# A nanobody against a Pasteurellaceae OGFr domain

A loop glutamate, flanked by proline and glycine and lying close to a pair of phenylalanines, gave this site its character. The target was an opioid growth factor receptor (OGFr) conserved domain-containing protein from Pasteurellaceae.

Target sequence: MAHPIIEFYLEQRKTPEGFDLNDLLNLPSAIIGDGYFYIPWLFPVDTLSKWNKKLPHFTAEELDFFKNNAEIQIKFLLAVEKILFYFGIYLKDNTWIVKDDIQSRPYWLRNIGHESKKISRIIRSLHYCGQPELAKNLQQLAIKLGEEKGIIQENTLEIWANLLND

Starting nanobody: EVQLVESGGGLVKPGGSLRLSCAASGFTIGDWLNFWFRQAPGKEREFVSAIGRDGTLYYADSVKGRFTISRDNAKNSLYLQMNSLRAEDTAVYYCVTLRDTEESSTVYWGQGTLVTVSS

This is the structural model for those sequences.
């Protein structure tokens, strides 16, 4: 497949900025929270977003390849786990959980900022790229925490509730 | 033209110290995110340290307490003070800067400077 994101996940190319997959998987938390450059490369989506930069969406054939390639899916899930870890979210028994220290990692549970939008991106990308159960589970966790903490604005909760609608 | 030029690498014995410098031209280094990365022969590139635009410092666990990143905006330069050097610190060290917005990103990599820690 010639799609740049597929080549990137197969470790056949770097991003235009010169980063390979390993570089993105080892970014420090400050860069994960403040940066955007890694988002379209790690988390493909089918929606319009400024974060897509100039990368095209997958064709149907490219999406099918991404979803069914075992090497890519392992690396995709590893990327999701690595980035969510910096947001205090962990995978246990195929379920996303948070630990009691979520307050020490409050990057996405805020009224203001782009961190909640990064969670939205990851939920949508999981759904689009062949991980619909993990997408649903993460969506439910985000809504539950956002409602329980009373920190997340109603419009963000509404966005999260609709992320899995096609 | 934007350039990053590293210097200060060399051969040093275990327990020794080196100070790496990265001179930036064509942009103001304090307006961007600044990093040190390293790559040992035959290994994947790894993060070493970062300094944010607001001056917040971050270190990989392997170098905490031994390495210190700093930035001098007047000299438009980034530094890495490396103390208590070990054989596993042997690598090519890269200065990296990133200007990242929602809509675009621009990154520059230096050429690298070799640090060899050997008895």
């Amino acid at each position: 497949m010639a799609h740049p994101i597929i080549e990137f996940y197969l470790e056949q190319r770097k991003t235009p900025e010169g980063f390979d997959l390993n570089d993105l998987l080892n970014l420090p938390s400050a860069i994960i929270g403040d940066g955007y450059f890694y988002i379209p490369w790690l988390f493909p989506v089918d929606t319009l977003s400024k974060w897509n930069k100039k990368l095209p969406h997958f064709t149907a054939e490219e999406l099918d390849f991404f979803k069914n390639n075992a090497e890519i899916q392992i690396k995709f899930l590893l990327a999701v786990e690595k980035i969510l870890f910096y947001f205090g979210i962990y995978l246990k028994d195929n379920t996303w959980i948070v630990k009691d220290d979520i307050q020490s990692r409050p990057y996405w549970l805020r009224n203001i900022g782009h961190e909640s939008k990064k969670i939205s991106r990851i939920i949508r990308s999981l759904h689009y790229c062949g991980q619909p159960e993990l997408a649903k589970n993460l969506q439910q966790l985000a809504i539950k925490l956002g409602e329980e903490k009373g920190i997340i604005q109603e419009n963000t909760l509404e966005i999260w509730a609709n992320l899995l609608n096609d | 033209e934007v350039q990053l030029v590293e210097s200060g690498g060399g051969l040093v014995k275990p327990g020794g110290s080196l100070r790496l410098s990265c001179a930036a031209s064509g942009f103001t280094i304090g307006d961007w995110l600044n990093f040190w990365f390293r790559q040992a022969p035959g290994k994947e590139r790894e993060f070493v340290s970062a300094i944010g635009r607001d001056g917040t410092l971050y270190y990989a666990d392997s170098v905490k307490g031994r390495f210190t990143i700093s930035r001098d905006n007047a000299k438009n330069s980034l530094y890495l003070q490396m103390n208590s050097l070990r054989a596993e610190d042997t690598a090519v060290y890269y200065c990296v800067t990133l200007r990242d917005t929602e809509e675009s990103s621009t990154v520059y990599w230096g050429q690298g400077t070799l640090v060899t820690v050997s008895s």

That glutamate, target E17, lay against the binder's CDR3, which also reached target Y36, F37, K50, W51 and K53. The binder's framework and other CDRs covered target F19, P28 and I31. Numbering is sequential along each chain, not by an antibody scheme. Every structure and binding verdict here came from prediction, not measurement.

## Mutant 1: D54G and V107S

Binder D54, in CDR2, had no stable partner, while V107, in CDR3, rested against target E17. Computed binding went up sharply, and this mutant became the current lead.

S107 kept the packing and added a hydrogen bond to the backbone of target E17, a residue that binder L98 now touched too. G54 made no lasting contact. The new bond is a plausible explanation, although the two changes were not separated.

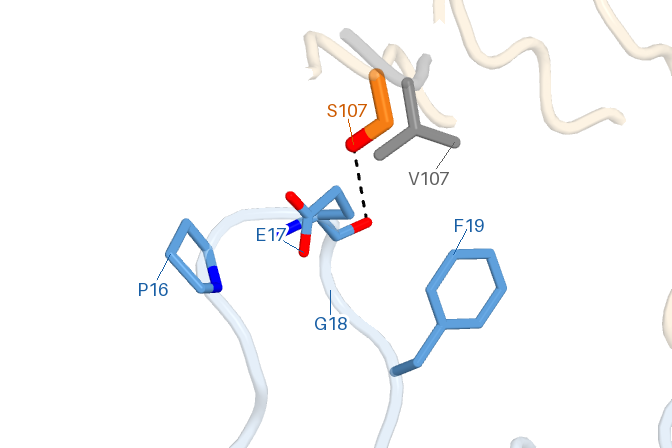
V107S, with the old side chain gray, the new one orange, and target P16, E17, G18 and F19 blue. Dashes in these pictures mark polar contacts in a single prediction; the description keeps to bonds found in a majority of the models.

## Mutant 2: L98F

In CDR3, binder L98 sat against target E17 and F37. Phenylalanine there was predicted to be strongly deleterious.

The ring touched target E17 and F19 but left target F37. Elsewhere, framework contacts with target N22 disappeared, as did the salt bridge from binder D100 to target K53. The bulkier side chain may have shifted how the nanobody sat.

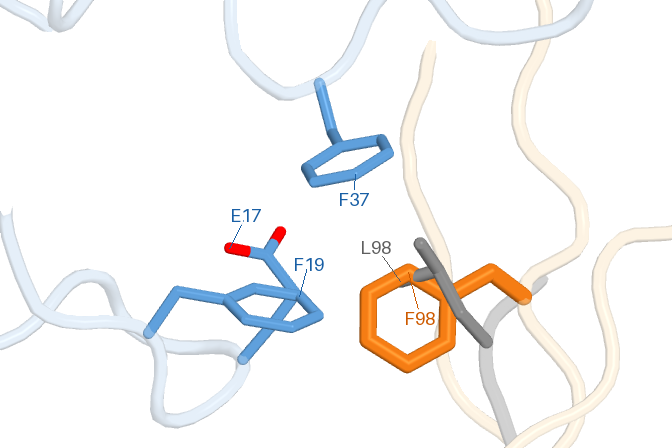
L98F beside target E17, F19 and F37.

## Mutant 3: S105T

Binder S105, also in CDR3, lay against target E17 and hydrogen-bonded to it. With threonine, computed binding went down.

T105 touched target E17 and F37 but lacked the hydrogen bond. Its extra methyl group probably turned the hydroxyl away, and the added packing did not seem to compensate.

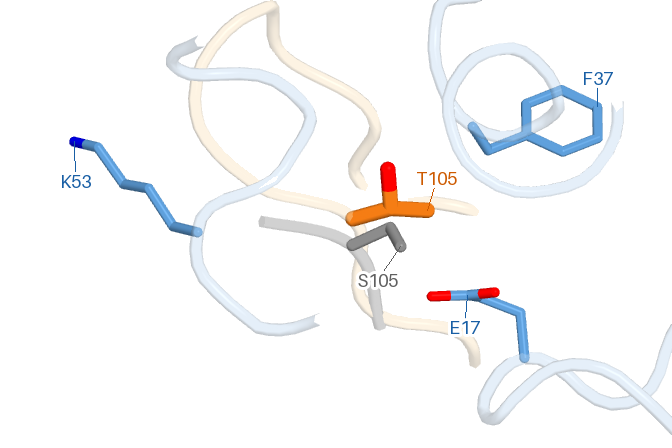
S105T with target E17, F37 and K53.

## Mutant 4: E102R and S107R

In CDR3, binder E102 touched target Y36, formed a salt bridge with K50, and hydrogen-bonded to W51 and, through its backbone, K53. Binder S107 held the backbone of target E17. The two arginines sent computed binding steeply down.

The nanobody could not be placed reliably, so there were no new contacts to read. Reversing a charge beside the target's lysines is a likely cost, though crowding at position 107 could also have contributed.

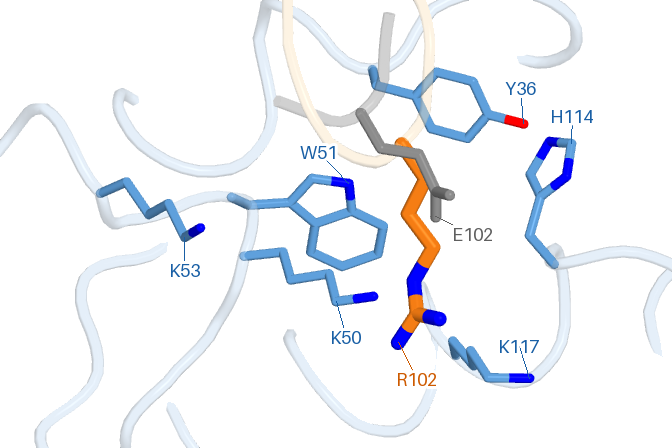
E102R among target Y36, K50, W51, K53 and H114.

## Mutant 5: S105V and S107V

Both CDR3 serines hydrogen-bonded to target E17 in the current lead. Replacing them with valines was predicted to be highly deleterious.

The valines still touched E17, with V105 reaching target F37 and V107 target F19, but neither side chain could hydrogen-bond. Binder D100 and T101 also lost their links to target K53. This edge of the site appeared to favor polar partners over extra nonpolar surface.

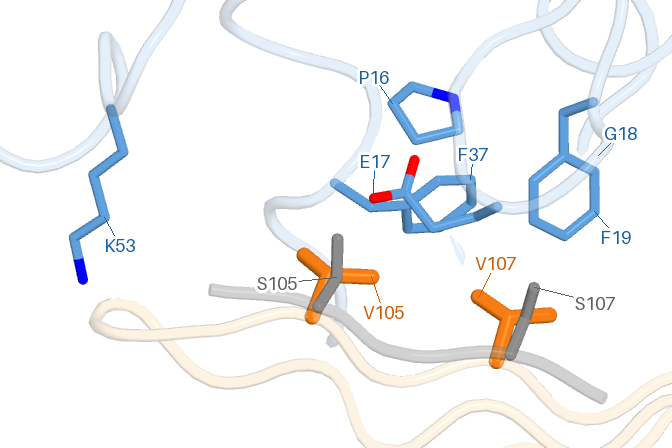
S105V and S107V near target E17, F19, F37 and K53.

## Mutant 6: L98K

Lysine replaced the CDR3 leucine that leaned on target E17 and F37. Computed binding fell a long way.

No dependable pose emerged. Although lysine might have paired with E17, the result suggests that this partly aromatic spot suited a compact, uncharged side chain.

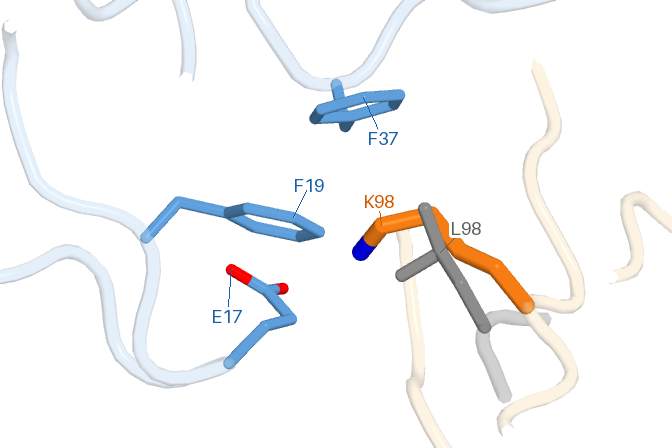
L98K next to target E17, F19 and F37.

## Mutant 7: D100V and E102M

Binder D100 lay along target G35 to F37, hydrogen-bonding to the Y36 and F37 backbone and pairing with K53. Its CDR3 neighbor E102 engaged target Y36, K50, W51 and K53. The double change was predicted to be severely deleterious.

V100 retained only packing against target F37, and M102 touched target Y36 and H114. The polar bonds of both acids were gone, along with nearby backbone bonds to target K53. The carboxylates probably anchored the loop, though their separate shares are unknown.

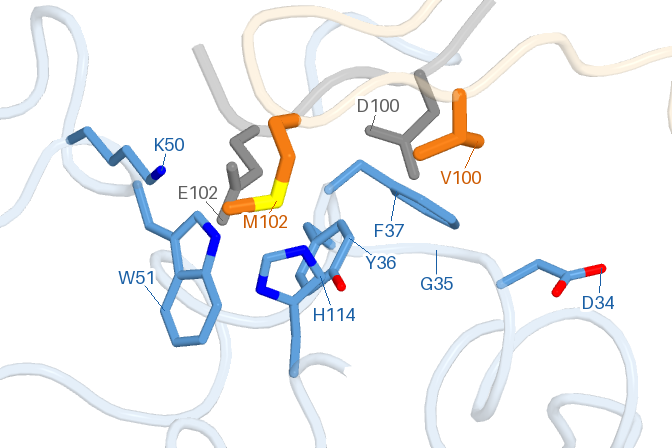
D100V and E102M with target Y36, F37, K50, W51 and H114.

## Mutant 8: F35I and L98Y

Binder F35, in CDR1, contacted target I31, while L98 met target E17 and F37. Computed binding dropped heavily.

The modelled complex was too uncertain to interpret. An aromatic ring at position 98 had already fared badly alone, so tyrosine may have been enough to cause the fall, leaving the effect of F35I unresolved.

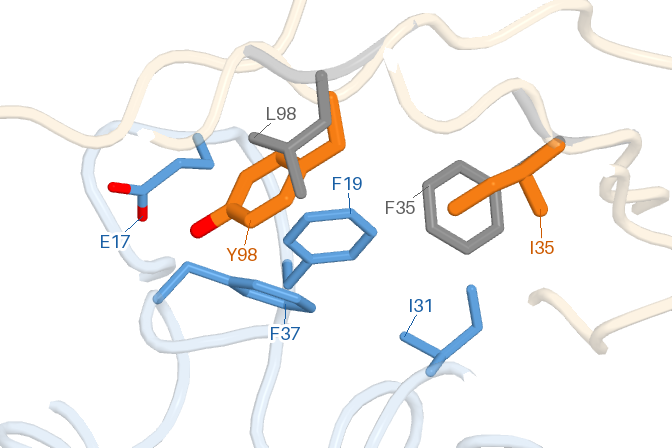
F35I and L98Y, laid onto the earlier design's pose, with target E17, F19, I31 and F37.

## Mutant 9: Y58R and D100A

In CDR2, binder Y58 covered target P28 and A30, and in CDR3, D100 bonded to target Y36, F37 and K53. This pair was predicted to be very deleterious.

Again there was no trustworthy placement. Alanine cannot make the aspartate's side-chain bonds, and arginine seems a poor match for a proline and alanine surface, so either change could have been responsible.

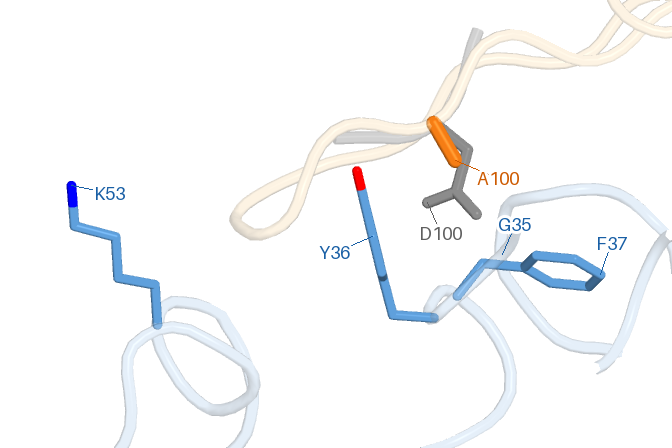
D100A beside target G35, Y36, F37 and K53.

## Mutant 10: F35W

Tryptophan replaced the CDR1 phenylalanine resting on target I31. The change was predicted to be roughly neutral and was not kept.

W35 held on to target I31 and also reached target F19 and F37. There was apparently room for a larger ring, but wider contact brought no clear computed benefit.

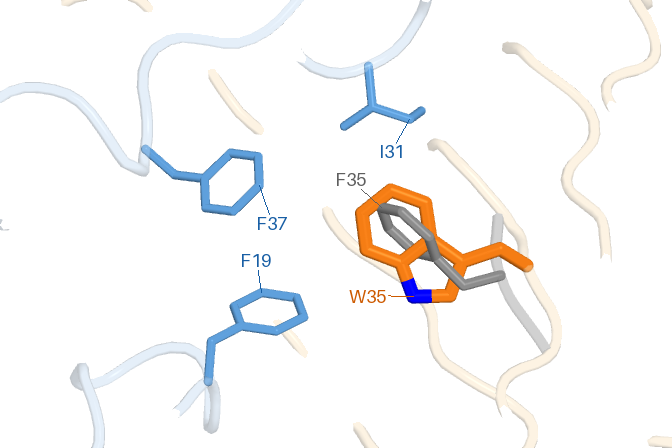
F35W against target F19, I31 and F37.

## Mutant 11: F35Y

The same binder phenylalanine, against target I31, now acquired a hydroxyl. Computed binding declined.

Y35 still touched I31, but CDR3 lost bonds to target K53 and W51. Since tryptophan was tolerated, size alone is an unlikely cause. The hydroxyl may have sat awkwardly in nonpolar surroundings and nudged the pose.

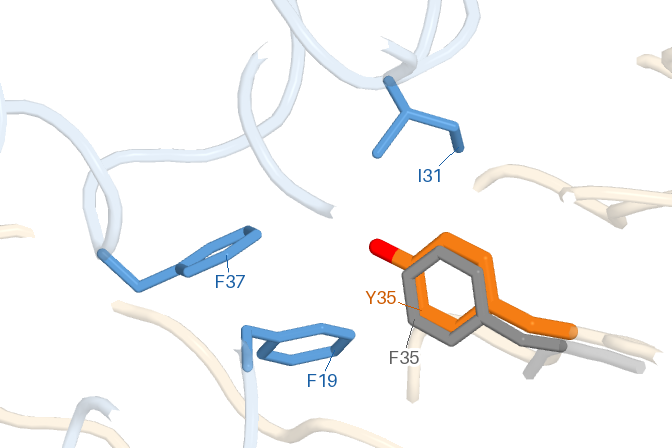
F35Y against target F19, I31 and F37.

## Mutant 12: E103D and S105T

In CDR3, binder E103 packed against target K50 and formed a salt bridge with it, while S105 hydrogen-bonded to target E17. Together, the changes took computed binding far down.

The shorter D103 only grazed target K50 and K53, and T105 again touched target E17 and F37 without a hydrogen bond. Binder D100 and T101 let go of target K53. The fall exceeded that for S105T alone, suggesting that the loop coped poorly with both disturbances at once.

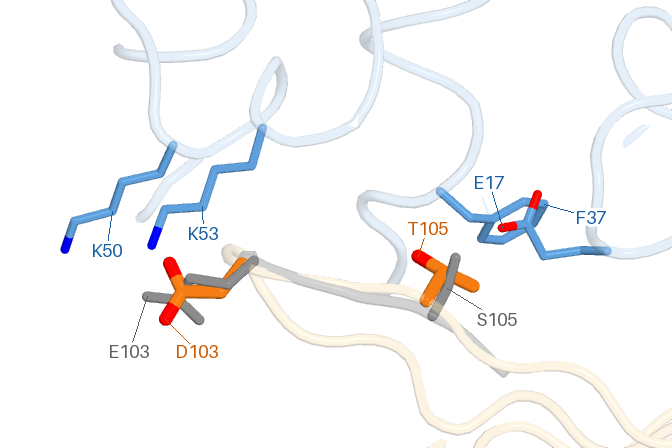
E103D and S105T with target E17, F37, K50 and K53.

## Mutant 13: N34L and E103D

Binder N34, in CDR1, had no consistent target contact, and E103 was paired with target K50. This combination was predicted to be beneficial, and it became the current lead.

L34 also stayed off the target, while D103 touched K50 without the salt bridge. Binder F35 gained contact with target F19, and binder F37 and F47 with target D23, though binder Y58 left target A30. Leucine may have adjusted the nanobody's own packing, but neither change was tested alone.

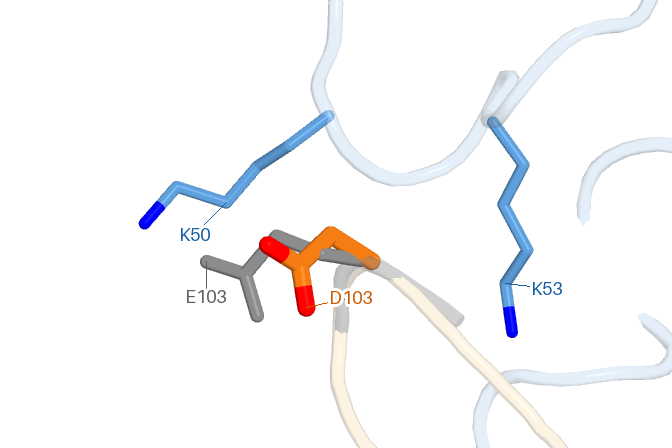
E103D near target K50 and K53.

## Mutant 14: L33Y and S105D

Binder L33, in CDR1, lay on target I31, and S105 still hydrogen-bonded to target E17. Computed binding stayed about level, so the current lead stood.

Y33 kept the I31 contact and hydrogen-bonded to target D34, which also paired with binder R53. D105 touched target F37 and formed a salt bridge with target K53, but brought its negative charge close to E17. The new attractions may have offset that repulsion and the lost serine bond.

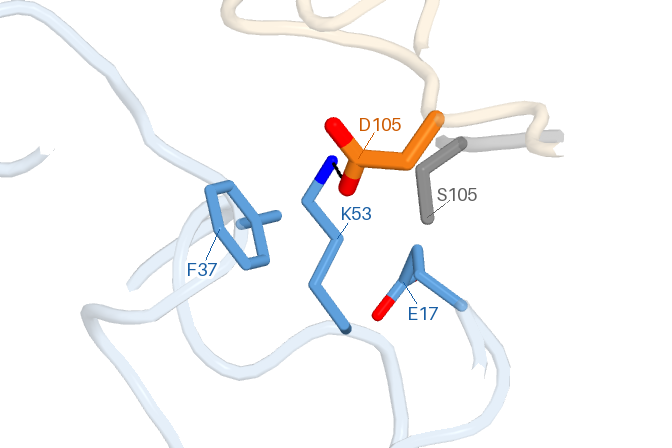
S105D among target E17, F37 and K53.

## Mutant 15: G52D

Binder G52, in CDR2, only brushed target D34. With aspartate, computed binding went up, and the change was carried forward.

D52 itself had no persistent target partner. Binder Y58 gained contact with target A30 and I31, binder F35 exchanged target F19 for L27, and binder F47 left target D23 and N26. An indirect effect on CDR2 is possible, but the contacts did not clearly explain the gain.

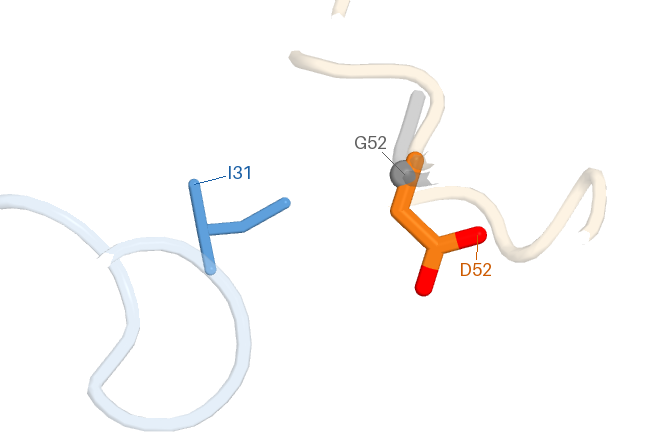
G52D, with the old binder laid onto the new pose, and target I31.

## Mutant 16: L33I and L98K

Binder L33 touched target I31, and L98 by now nestled against target E17, F19 and F37. The prediction for this mutant was strongly deleterious.

No reliable arrangement of the complex was found. L98K had behaved the same way alone, making it the likelier cause and revealing little about L33I.

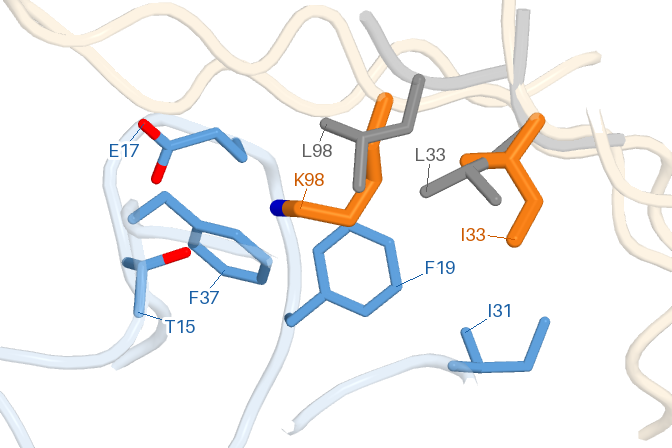
L33I and L98K, laid onto the earlier design's pose, with target E17, F19, I31 and F37.

## The top-ranked design and the target's preferences

Mutant 15 ranked highest, with predicted binding far above the start and a confidently modelled interface. It carried N34L, G52D, D54G, E103D and V107S.

Final nanobody: EVQLVESGGGLVKPGGSLRLSCAASGFTIGDWLLFWFRQAPGKEREFVSAIDRGGTLYYADSVKGRFTISRDNAKNSLYLQMNSLRAEDTAVYYCVTLRDTEDSSTSYWGQGTLVTVSS

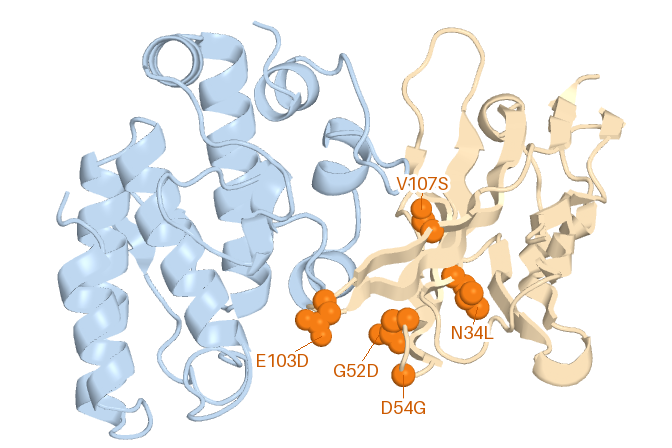
The whole final complex, target pale blue and binder pale orange, with side chains that differ from the start as orange spheres.

The predictions favored small polar side chains around target E17, namely serines at binder positions 105 and 107, alongside a hydrogen bond from binder W109 to the E17 backbone. At position 98, leucine outranked every replacement tried. Acids were preferred at binder 100, against the backbone of target Y36 and F37, and at 102, among target K50, W51 and H114, although the evidence came from paired changes. Either acid at 103 could reach target K50, depending on the accompanying changes.

Target F19, L27, P28 and I31 were covered by binder L33, F35, F37, F47 and Y58, with phenylalanine or tryptophan acceptable at 35. Binder L34, D52 and G54 came with predicted gains despite having no stable target contacts.

The predictions argued against lysine or aromatic rings at binder 98, tyrosine at 35, beta-branched residues at 105 and probably 107, and giving up the acids at 100 and 102. Extra nonpolar contact did not appear to make up for lost CDR3 hydrogen bonds.